Engineer: The target is the Velvet domain of the sexual development regulator VELC from Pyricularia oryzae: FSTSEYHLHVRQQPVAARSCGFGERDRRVIDPPPIVQMTIDDPSATPDQMQQRLRHPFSVVHCSIYNETGEEDNSAMPEDYRQQRRLMGTLVASPFVGKDENGEDGCFFCFPDLSCRTPGSFRLKFSLVVINPADMRQGLRTPIAATAMSDVLVVYNAKDFPGMQASTPLTRKLKEQGCLISIK

The starting binder is a nanobody: QLQLQESGPGLVKPSETLSLTCTVSGGSVRAGSSLLGWIRQPPGKGLEWIGHIVYSGSTPYNPSLENRVTISVDTSKNQFSLKLSSVTAADTAVYYCARFAFSNGDYLYIDVRGQGTLVTVSS

A model of the two together, with the target as the first chain:
């Protein structure tokens, strides 16, 4: 088990959301949906090996919410809501291999259904894990291979929310290729 | 407290389909902060990852098994399942369902595992 050099960067930044509190009705997803890209720098890989690693990744990206400076995990709710998490939705994404808006191949992780319970300014942290299917021994810990931090996401009260924006070219390009992401 | 329990036949004939169900209790199959999946341990060998589910419906599988594996979710029963088609003696193993969790930015680890079920592929 040897680490190759993995990199993760935020290709589509989360910008704004309407806080959803503790209701379950309205879809108040973070807009635009974050999209994160993984790249691999492995000087020992042949071009065929690199293509296989990109197209058949055993990787996941986990999303967590941090304060505005990116220094503190802000997942916990105040003590009156101790069983609730601040960031909701599907926090673990699988890879989608396809072409970006410029026609270039990439490995993308999309988070189309994230929402945040409380107003504030936050950052999202994305953590990549590469799973080795042949080495999943009981109790074995798989270290984080790469991280990325988003720009500031502003979560508004309903009356202050500036509205949803039209889907980006990247979102549209990934959707037309079969990525499970919504278009506006 | 989350618990996982495997169920299904312990004996499967070659060329048939191995089918297992994992029942989740004390938590939701939809928990968005964790990863649910299947692993196995063939006799005298180490653990082998089979595949996992992501709540959004994407299901990456071990490429040596990819064409034979189906993992599905039944949220109404709080269950997820494994089907492995066209089995051979090489698929004899103890099968576990598991939840993987992310420790505070450092590791992915097995948080909860079922007790395991032996599936023997034999005539």

Where does it sit?

Analyst: It covers a largely hydrophobic patch around target Phe58, Val60, Val92, Val129 and Ile131, and pairs its backbone with target Leu91, Pro133, Thr142 and Ile144. Numbering is sequential along each chain, not by an antibody scheme. None of these binders has been made or assayed; structures and outcomes alike are predictions.

Engineer: What happens with binder proline 60 to asparagine and tyrosine 107 to phenylalanine?

Analyst: Pro60, in the CDR2 loop, grazes target Ser94, and Tyr107, in CDR3, rests on target Arg141. The modelled interface improves, making this variant the baseline. Asn60 meets target Phe58 and Pro95 and hydrogen-bonds to the Ser59 backbone, while Phe107 keeps the arginine contact. The likely gain is a hydrogen bond that proline cannot donate, though neither swap is isolated.

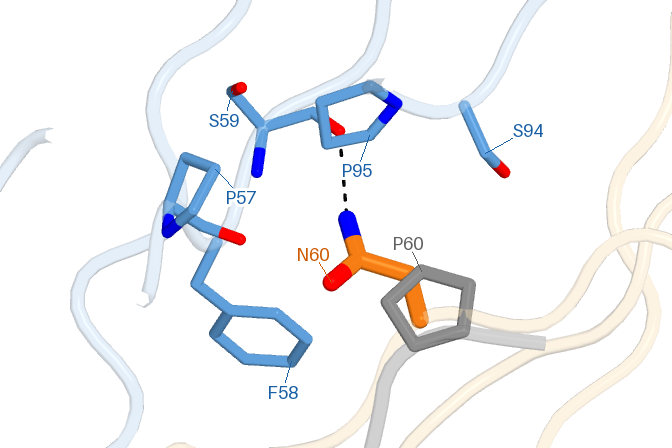
Proline 60 to asparagine near target Phe58, Ser59 and Pro95, with the old side chain gray, the new one orange and target residues blue. These views use one predicted model apiece and draw its polar contacts as dashes; only those that persist from model to model count as bonds in the text.

Engineer: What about serine 33 to isoleucine, leucine 35 to tyrosine and phenylalanine 107 to isoleucine?

Analyst: In CDR1, Ser33 touches target Leu91 and Leu35 covers target Val60 and Val92; Phe107 lies against target Arg141. Predicted affinity decreases sharply. Those contacts persist and Ile33 adds target Arg85, but the backbone bonds to target Leu91 and Pro133 disappear. Extra bulk in CDR1 may displace the binder.

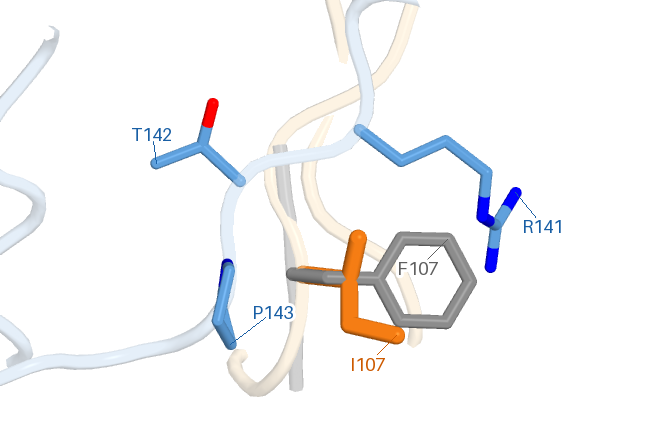
Phenylalanine 107 to isoleucine beside target Arg141.

Engineer: And serine 33 to aspartate alone?

Analyst: Ser33 sits against target Leu91. Predicted affinity is essentially unchanged, so the baseline stays. Asp33 keeps that contact, suggesting there is room for a short acidic side chain.

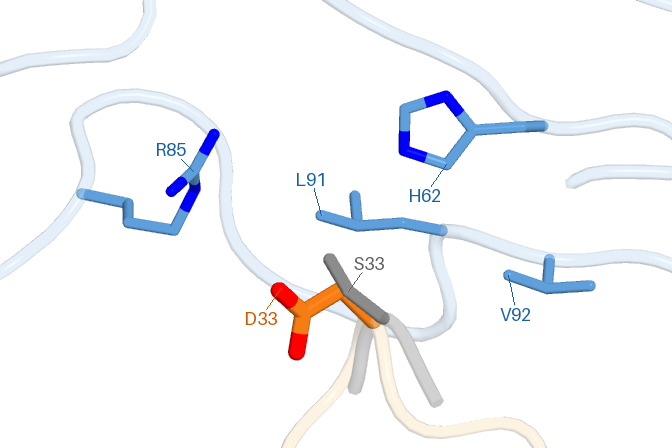
Serine 33 to aspartate near target Arg85 and Leu91.

Engineer: How do glycine 32 to serine and phenylalanine 107 to tyrosine fare?

Analyst: Gly32, in CDR1, pairs with the backbone of target Leu91, and Phe107 contacts target Arg141. The modelled interface holds level, and neither swap is kept. Ser32 preserves the pairing and adds a hydrogen bond to the target Gly89 backbone. Tyr107 still meets the arginine, so either ring seems acceptable.

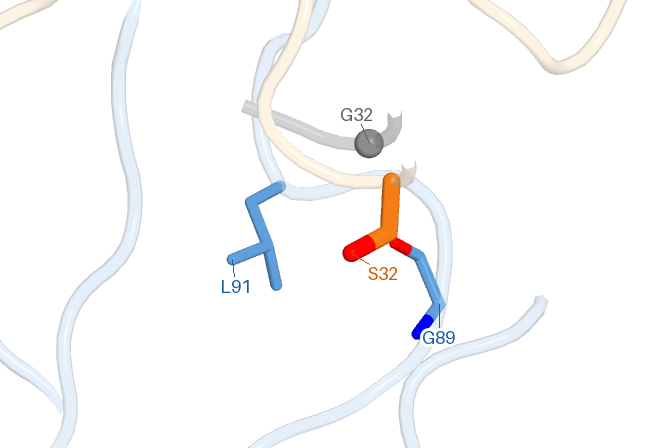
Glycine 32 to serine beside target Gly89 and Leu91.

Engineer: What of tyrosine 61 to phenylalanine with phenylalanine 102 to asparagine?

Analyst: Tyr61, in CDR2, brushes target Phe58, while Phe102, in CDR3, covers target Val60, His62, Val92 and Val129. The pair is predicted to impair binding. Phe61 makes no lasting contact, and Asn102 hydrogen-bonds to target His62 but leaves the valines. That bond probably cannot repay the lost hydrophobic packing.

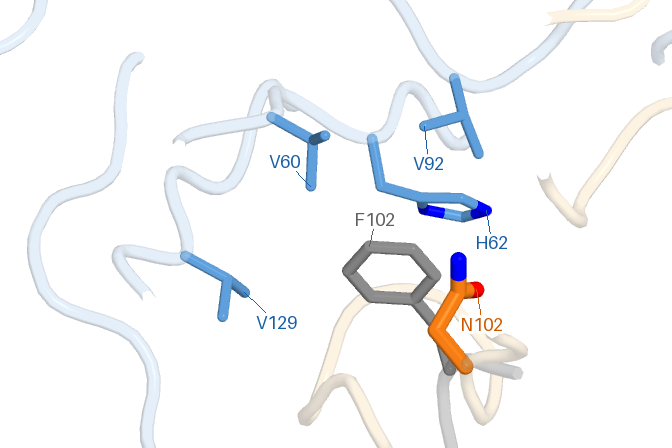
Phenylalanine 102 to asparagine among target Val60, His62, Val92 and Val129.

Engineer: And alanine 31 to serine with phenylalanine 107 to tyrosine?

Analyst: Ala31, in CDR1, has no stable partner, and Phe107 leans on target Arg141. By the model, this variant is about as likely to bind as the baseline, which stays. Ser31 also finds no partner and Tyr107 retains the arginine contact, so the added hydroxyls appear to contribute little.

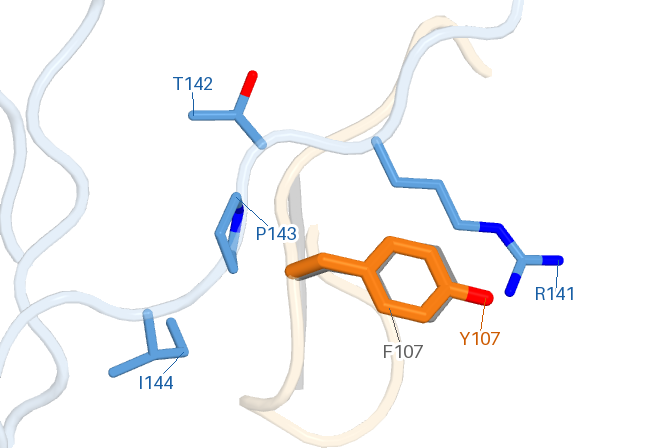
Phenylalanine 107 to tyrosine near target Arg141 and Pro143.

Engineer: What follows from valine 54 to isoleucine and tyrosine 61 to threonine?

Analyst: Val54, in CDR2, contacts target Val92, and Tyr61 skims target Phe58. The modelled interface deteriorates. Ile54 extends to target Ala93 and Ser94 and Thr61 remains peripheral, but binder Leu35 loses target Val60 and Val92. Either swap could be shifting the neighboring loops.

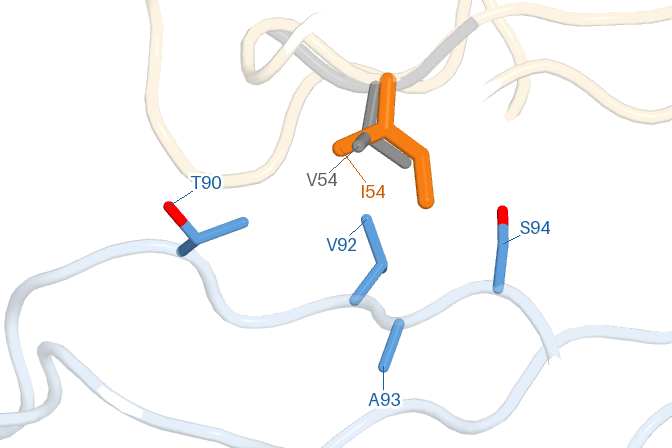
Valine 54 to isoleucine beside target Val92, Ala93 and Ser94.

Engineer: How about serine 33 to asparagine, asparagine 60 to alanine and glycine 105 to proline?

Analyst: Ser33 touches target Leu91, Asn60 bonds to the target Ser59 backbone, and Gly105, in CDR3, just reaches target Ser127 and Ile144. This variant is less likely to bind, by the model. Asn33 keeps its partner and Pro105 makes only glancing contacts. Ala60 retains target Pro95 but loses Phe58 and the hydrogen bond, which plausibly accounts for part of the cost.

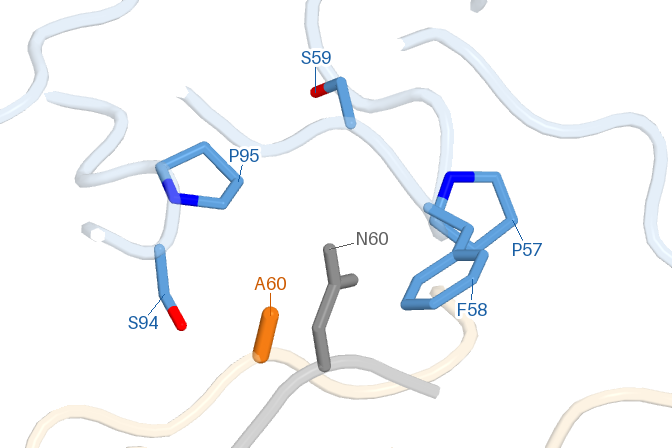
Asparagine 60 to alanine near target Phe58, Ser59 and Pro95.

Engineer: What does phenylalanine 102 to histidine do alone?

Analyst: Phe102 spans target Val60, His62, Val92 and Val129. Predicted affinity decreases greatly. His102 holds only target His62, and binder Trp49 loses target Ile131 and its backbone bond to Pro133. A smaller, more polar ring seems a poor match for the valines, even though it is aromatic.

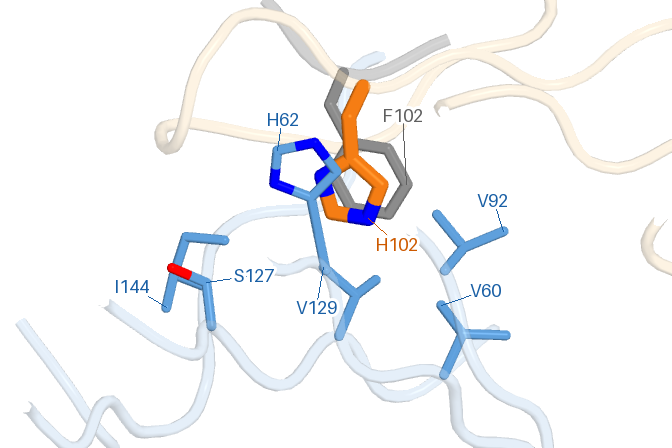
Phenylalanine 102 to histidine among target Val60, His62, Val92 and Val129.

Engineer: And leucine 108 to methionine?

Analyst: Leu108, in CDR3, meets target Val129 and pairs with the Thr142 backbone. The swap is predicted to impair binding. Met108 keeps both and reaches target Ile131, yet binder Leu35 and Val54 lose target Val92, and binder His52 loses target Val60. The longer, flexible chain may gain its reach at the expense of packing elsewhere.

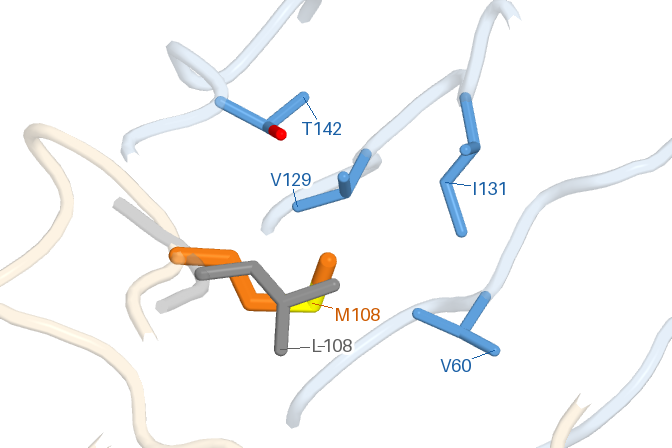
Leucine 108 to methionine beside target Val129, Ile131 and Thr142.

Engineer: What about histidine 52 to tryptophan?

Analyst: His52, in CDR2, rests against target Val60. Predicted affinity hardly moves, and histidine stays. Trp52 spreads over target Phe58, Ser59, Val60 and Ile131 and hydrogen-bonds to Ser94. The contacts do not explain why this broader coverage brings no gain.

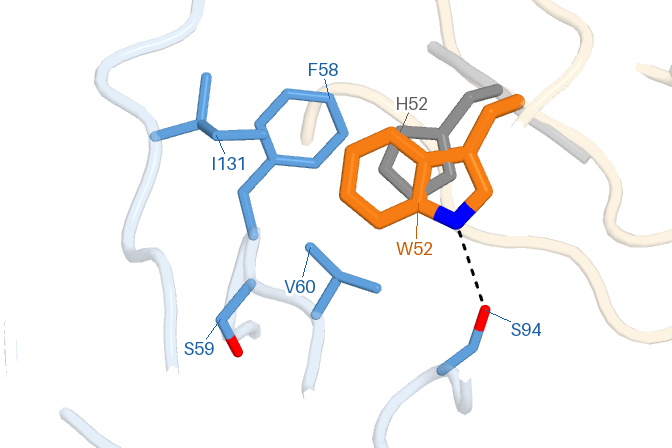
Histidine 52 to tryptophan near target Phe58, Val60, Ser94 and Ile131.

Engineer: And serine 56 to threonine?

Analyst: Ser56, in CDR2, touches target Thr90. The modelled interface is much the same, and the baseline stands. Thr56 only grazes that residue, suggesting the contact matters little.

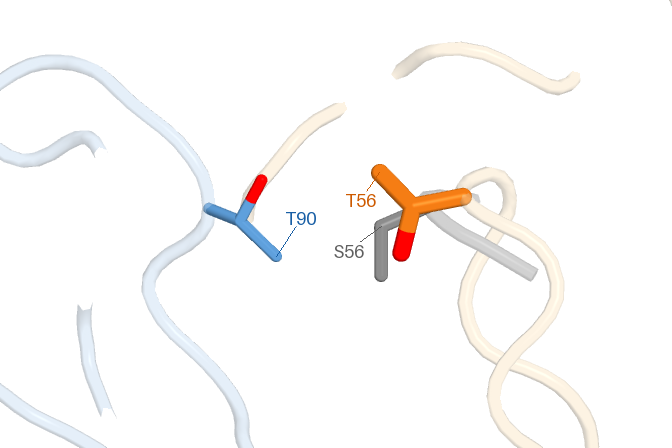
Serine 56 to threonine beside target Thr90.

Engineer: What comes of glycine 32 to serine, tyrosine 55 to glutamine and isoleucine 110 to leucine?

Analyst: Gly32 pairs with target Leu91, Tyr55 in CDR2 lies on target Thr90, and Ile110 in CDR3 brushes target Leu140. The modelled interface improves slightly, and all three swaps enter the baseline. Ser32 adds a bond to the target Gly89 backbone, Gln55 keeps the threonine contact, and Leu110 gains packing and backbone pairing with target Leu140. Ser32 brings no gain in its earlier combination, so the other swaps may matter, but none is isolated.

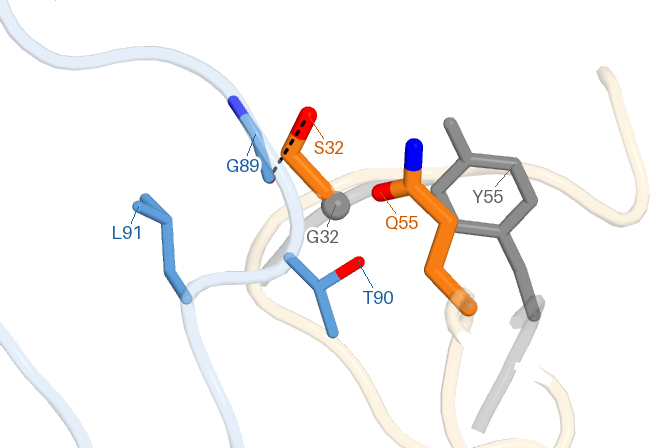
Glycine 32 to serine and tyrosine 55 to glutamine near target Gly89, Thr90 and Leu91.

Engineer: How do asparagine 60 to methionine and glycine 105 to leucine compare with that?

Analyst: Asn60 contacts target Phe58 and Pro95 and bonds to Ser59; Gly105 skims target Ser127 and Ile144. Predicted affinity decreases a little. Met60 lies against target Pro57, Phe58 and Pro95, and Leu105 reaches target His62 and Ser64. The added packing may not quite replace the hydrogen bond.

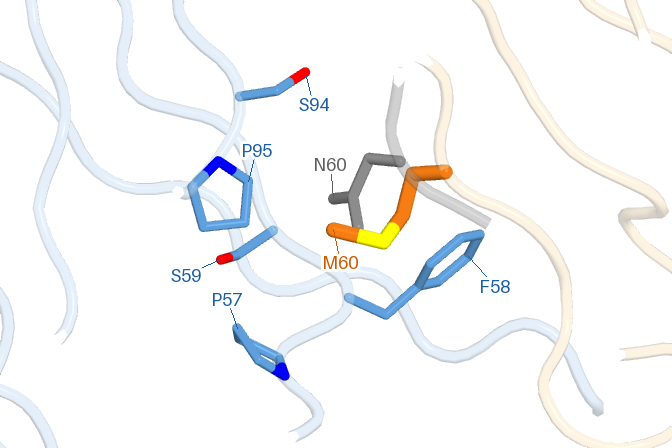
Asparagine 60 to methionine near target Pro57, Phe58, Ser59 and Pro95.

Engineer: What about serine 56 to threonine, asparagine 60 to tryptophan and phenylalanine 102 to glutamine?

Analyst: Ser56 touches target Thr90, Asn60 bonds to target Ser59, and Phe102 now covers target His62, Val92, Val129 and Ile144. Predicted binding is about level, so nothing carries forward. Thr56 adds target Pro112, and Gln102 keeps only target His62, with a hydrogen bond. Trp60 covers target Pro57, Phe58 and Pro95 and bonds to the Arg55 backbone. Gains there may offset the packing lost at binder position 102.

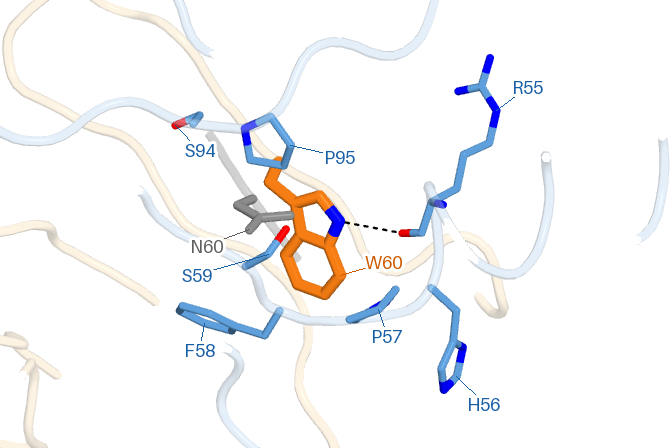
Asparagine 60 to tryptophan near target Arg55, Pro57, Phe58 and Pro95.

Engineer: And serine 33 to methionine with phenylalanine 107 to tryptophan?

Analyst: Ser33 meets target Leu91, and Phe107 meets target Arg141. The modelled interface deteriorates. Met33 adds target His62 and Trp107 adds target Thr142 and Pro143, but binder Ser32 loses its backbone bond to target Leu91. Larger side chains may again disturb that pairing.

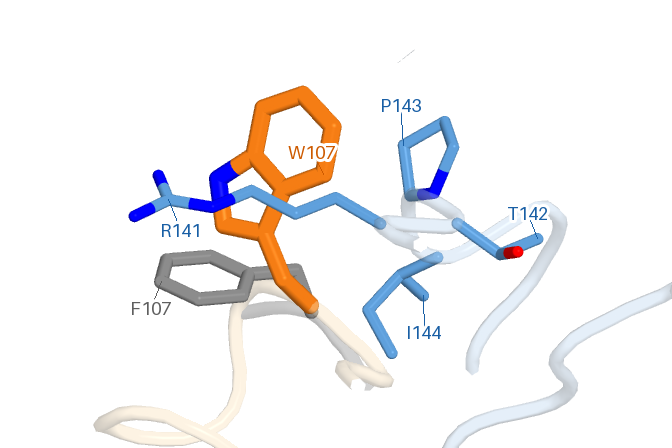
Phenylalanine 107 to tryptophan beside target Arg141, Thr142 and Pro143.

Engineer: What does serine 33 to aspartate do on the present baseline?

Analyst: Ser33 still touches target Leu91. The swap is predicted to improve binding slightly, and it joins the baseline. Asp33 keeps the same partner, while binder Gln55 gains a hydrogen bond to target Thr90. The same swap is neutral on the earlier baseline, so the small benefit may be indirect and depend on the intervening swaps.

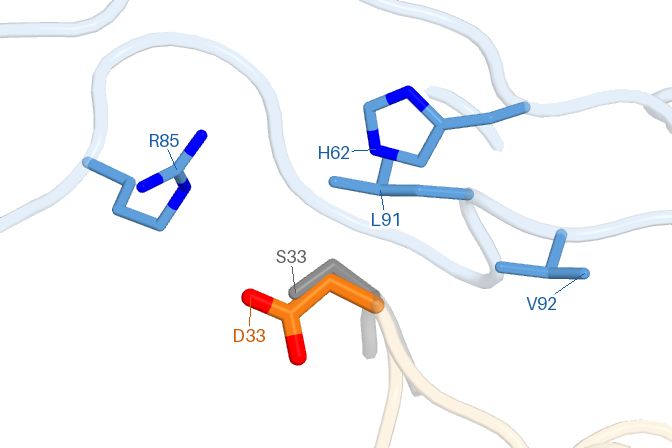
Serine 33 to aspartate near target His62, Arg85 and Leu91.

Engineer: How about aspartate 33 to tryptophan, aspartate 106 to leucine and phenylalanine 107 to glutamate?

Analyst: Asp33 contacts target Leu91, Asp106 in CDR3 pairs with the target Ile144 backbone, and Phe107 rests on target Arg141. By the model, this variant is less likely to bind. Leu106 keeps the pairing and Glu107 forms a salt bridge with the arginine, but Trp33 trades target Leu91 for Arg85, and binder Gln55 loses its hydrogen bond. The charge pair apparently cannot outweigh the other changes.

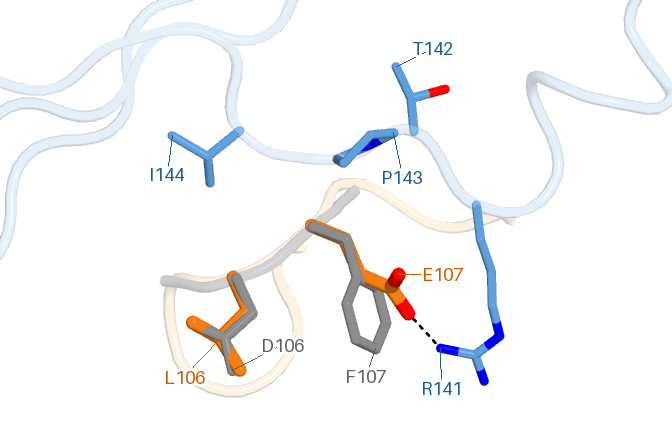
Phenylalanine 107 to glutamate and aspartate 106 to leucine near target Arg141 and Ile144.

Engineer: Which design comes out best overall?

Analyst: The baseline carrying Ser32, Asp33, Gln55, Asn60, Phe107 and Leu110. Its interface is confidently modelled, and its predicted binding is far better than the starting design's. Its sequence is: QLQLQESGPGLVKPSETLSLTCTVSGGSVRASDSLLGWIRQPPGKGLEWIGHIVQSGSTNYNPSLENRVTISVDTSKNQFSLKLSSVTAADTAVYYCARFAFSNGDFLYLDVRGQGTLVTVSS

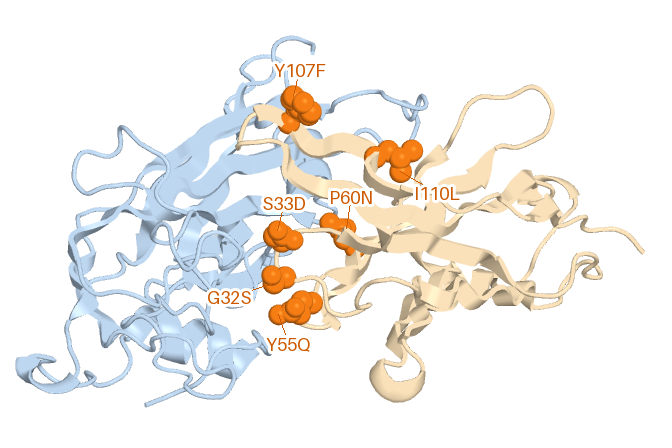
The whole final complex, with the target pale blue, the binder pale orange and side chains that differ from the start as orange spheres.

Engineer: What does this target want from a binder?

Analyst: The predictions favor a hydrophobic center held by backbone pairing. Binder Leu35, Val54, Phe102 and Leu108 cover the target's valines, while framework Trp49 lies against target Phe58, Ile131, Pro133 and Met136. Binder positions 32, 49, 106 and 108 pair with the backbones of target Leu91, Pro133, Ile144 and Thr142, respectively.

Single swaps support phenylalanine at binder position 102, leucine at 108 and, slightly and depending on context, aspartate at 33. Combined swaps suggest a side chain at 60 that can donate a hydrogen bond to the target backbone, and phenylalanine or tyrosine at 107 against target Arg141. Binder Ser32, Gln55 and Leu110 are modestly favored as a group.

The predictions disfavor polar replacements at 102 without compensation elsewhere, and combinations that put bulk at 33. Added local contacts are no reason to keep a swap when the valine packing or backbone pairing gives way.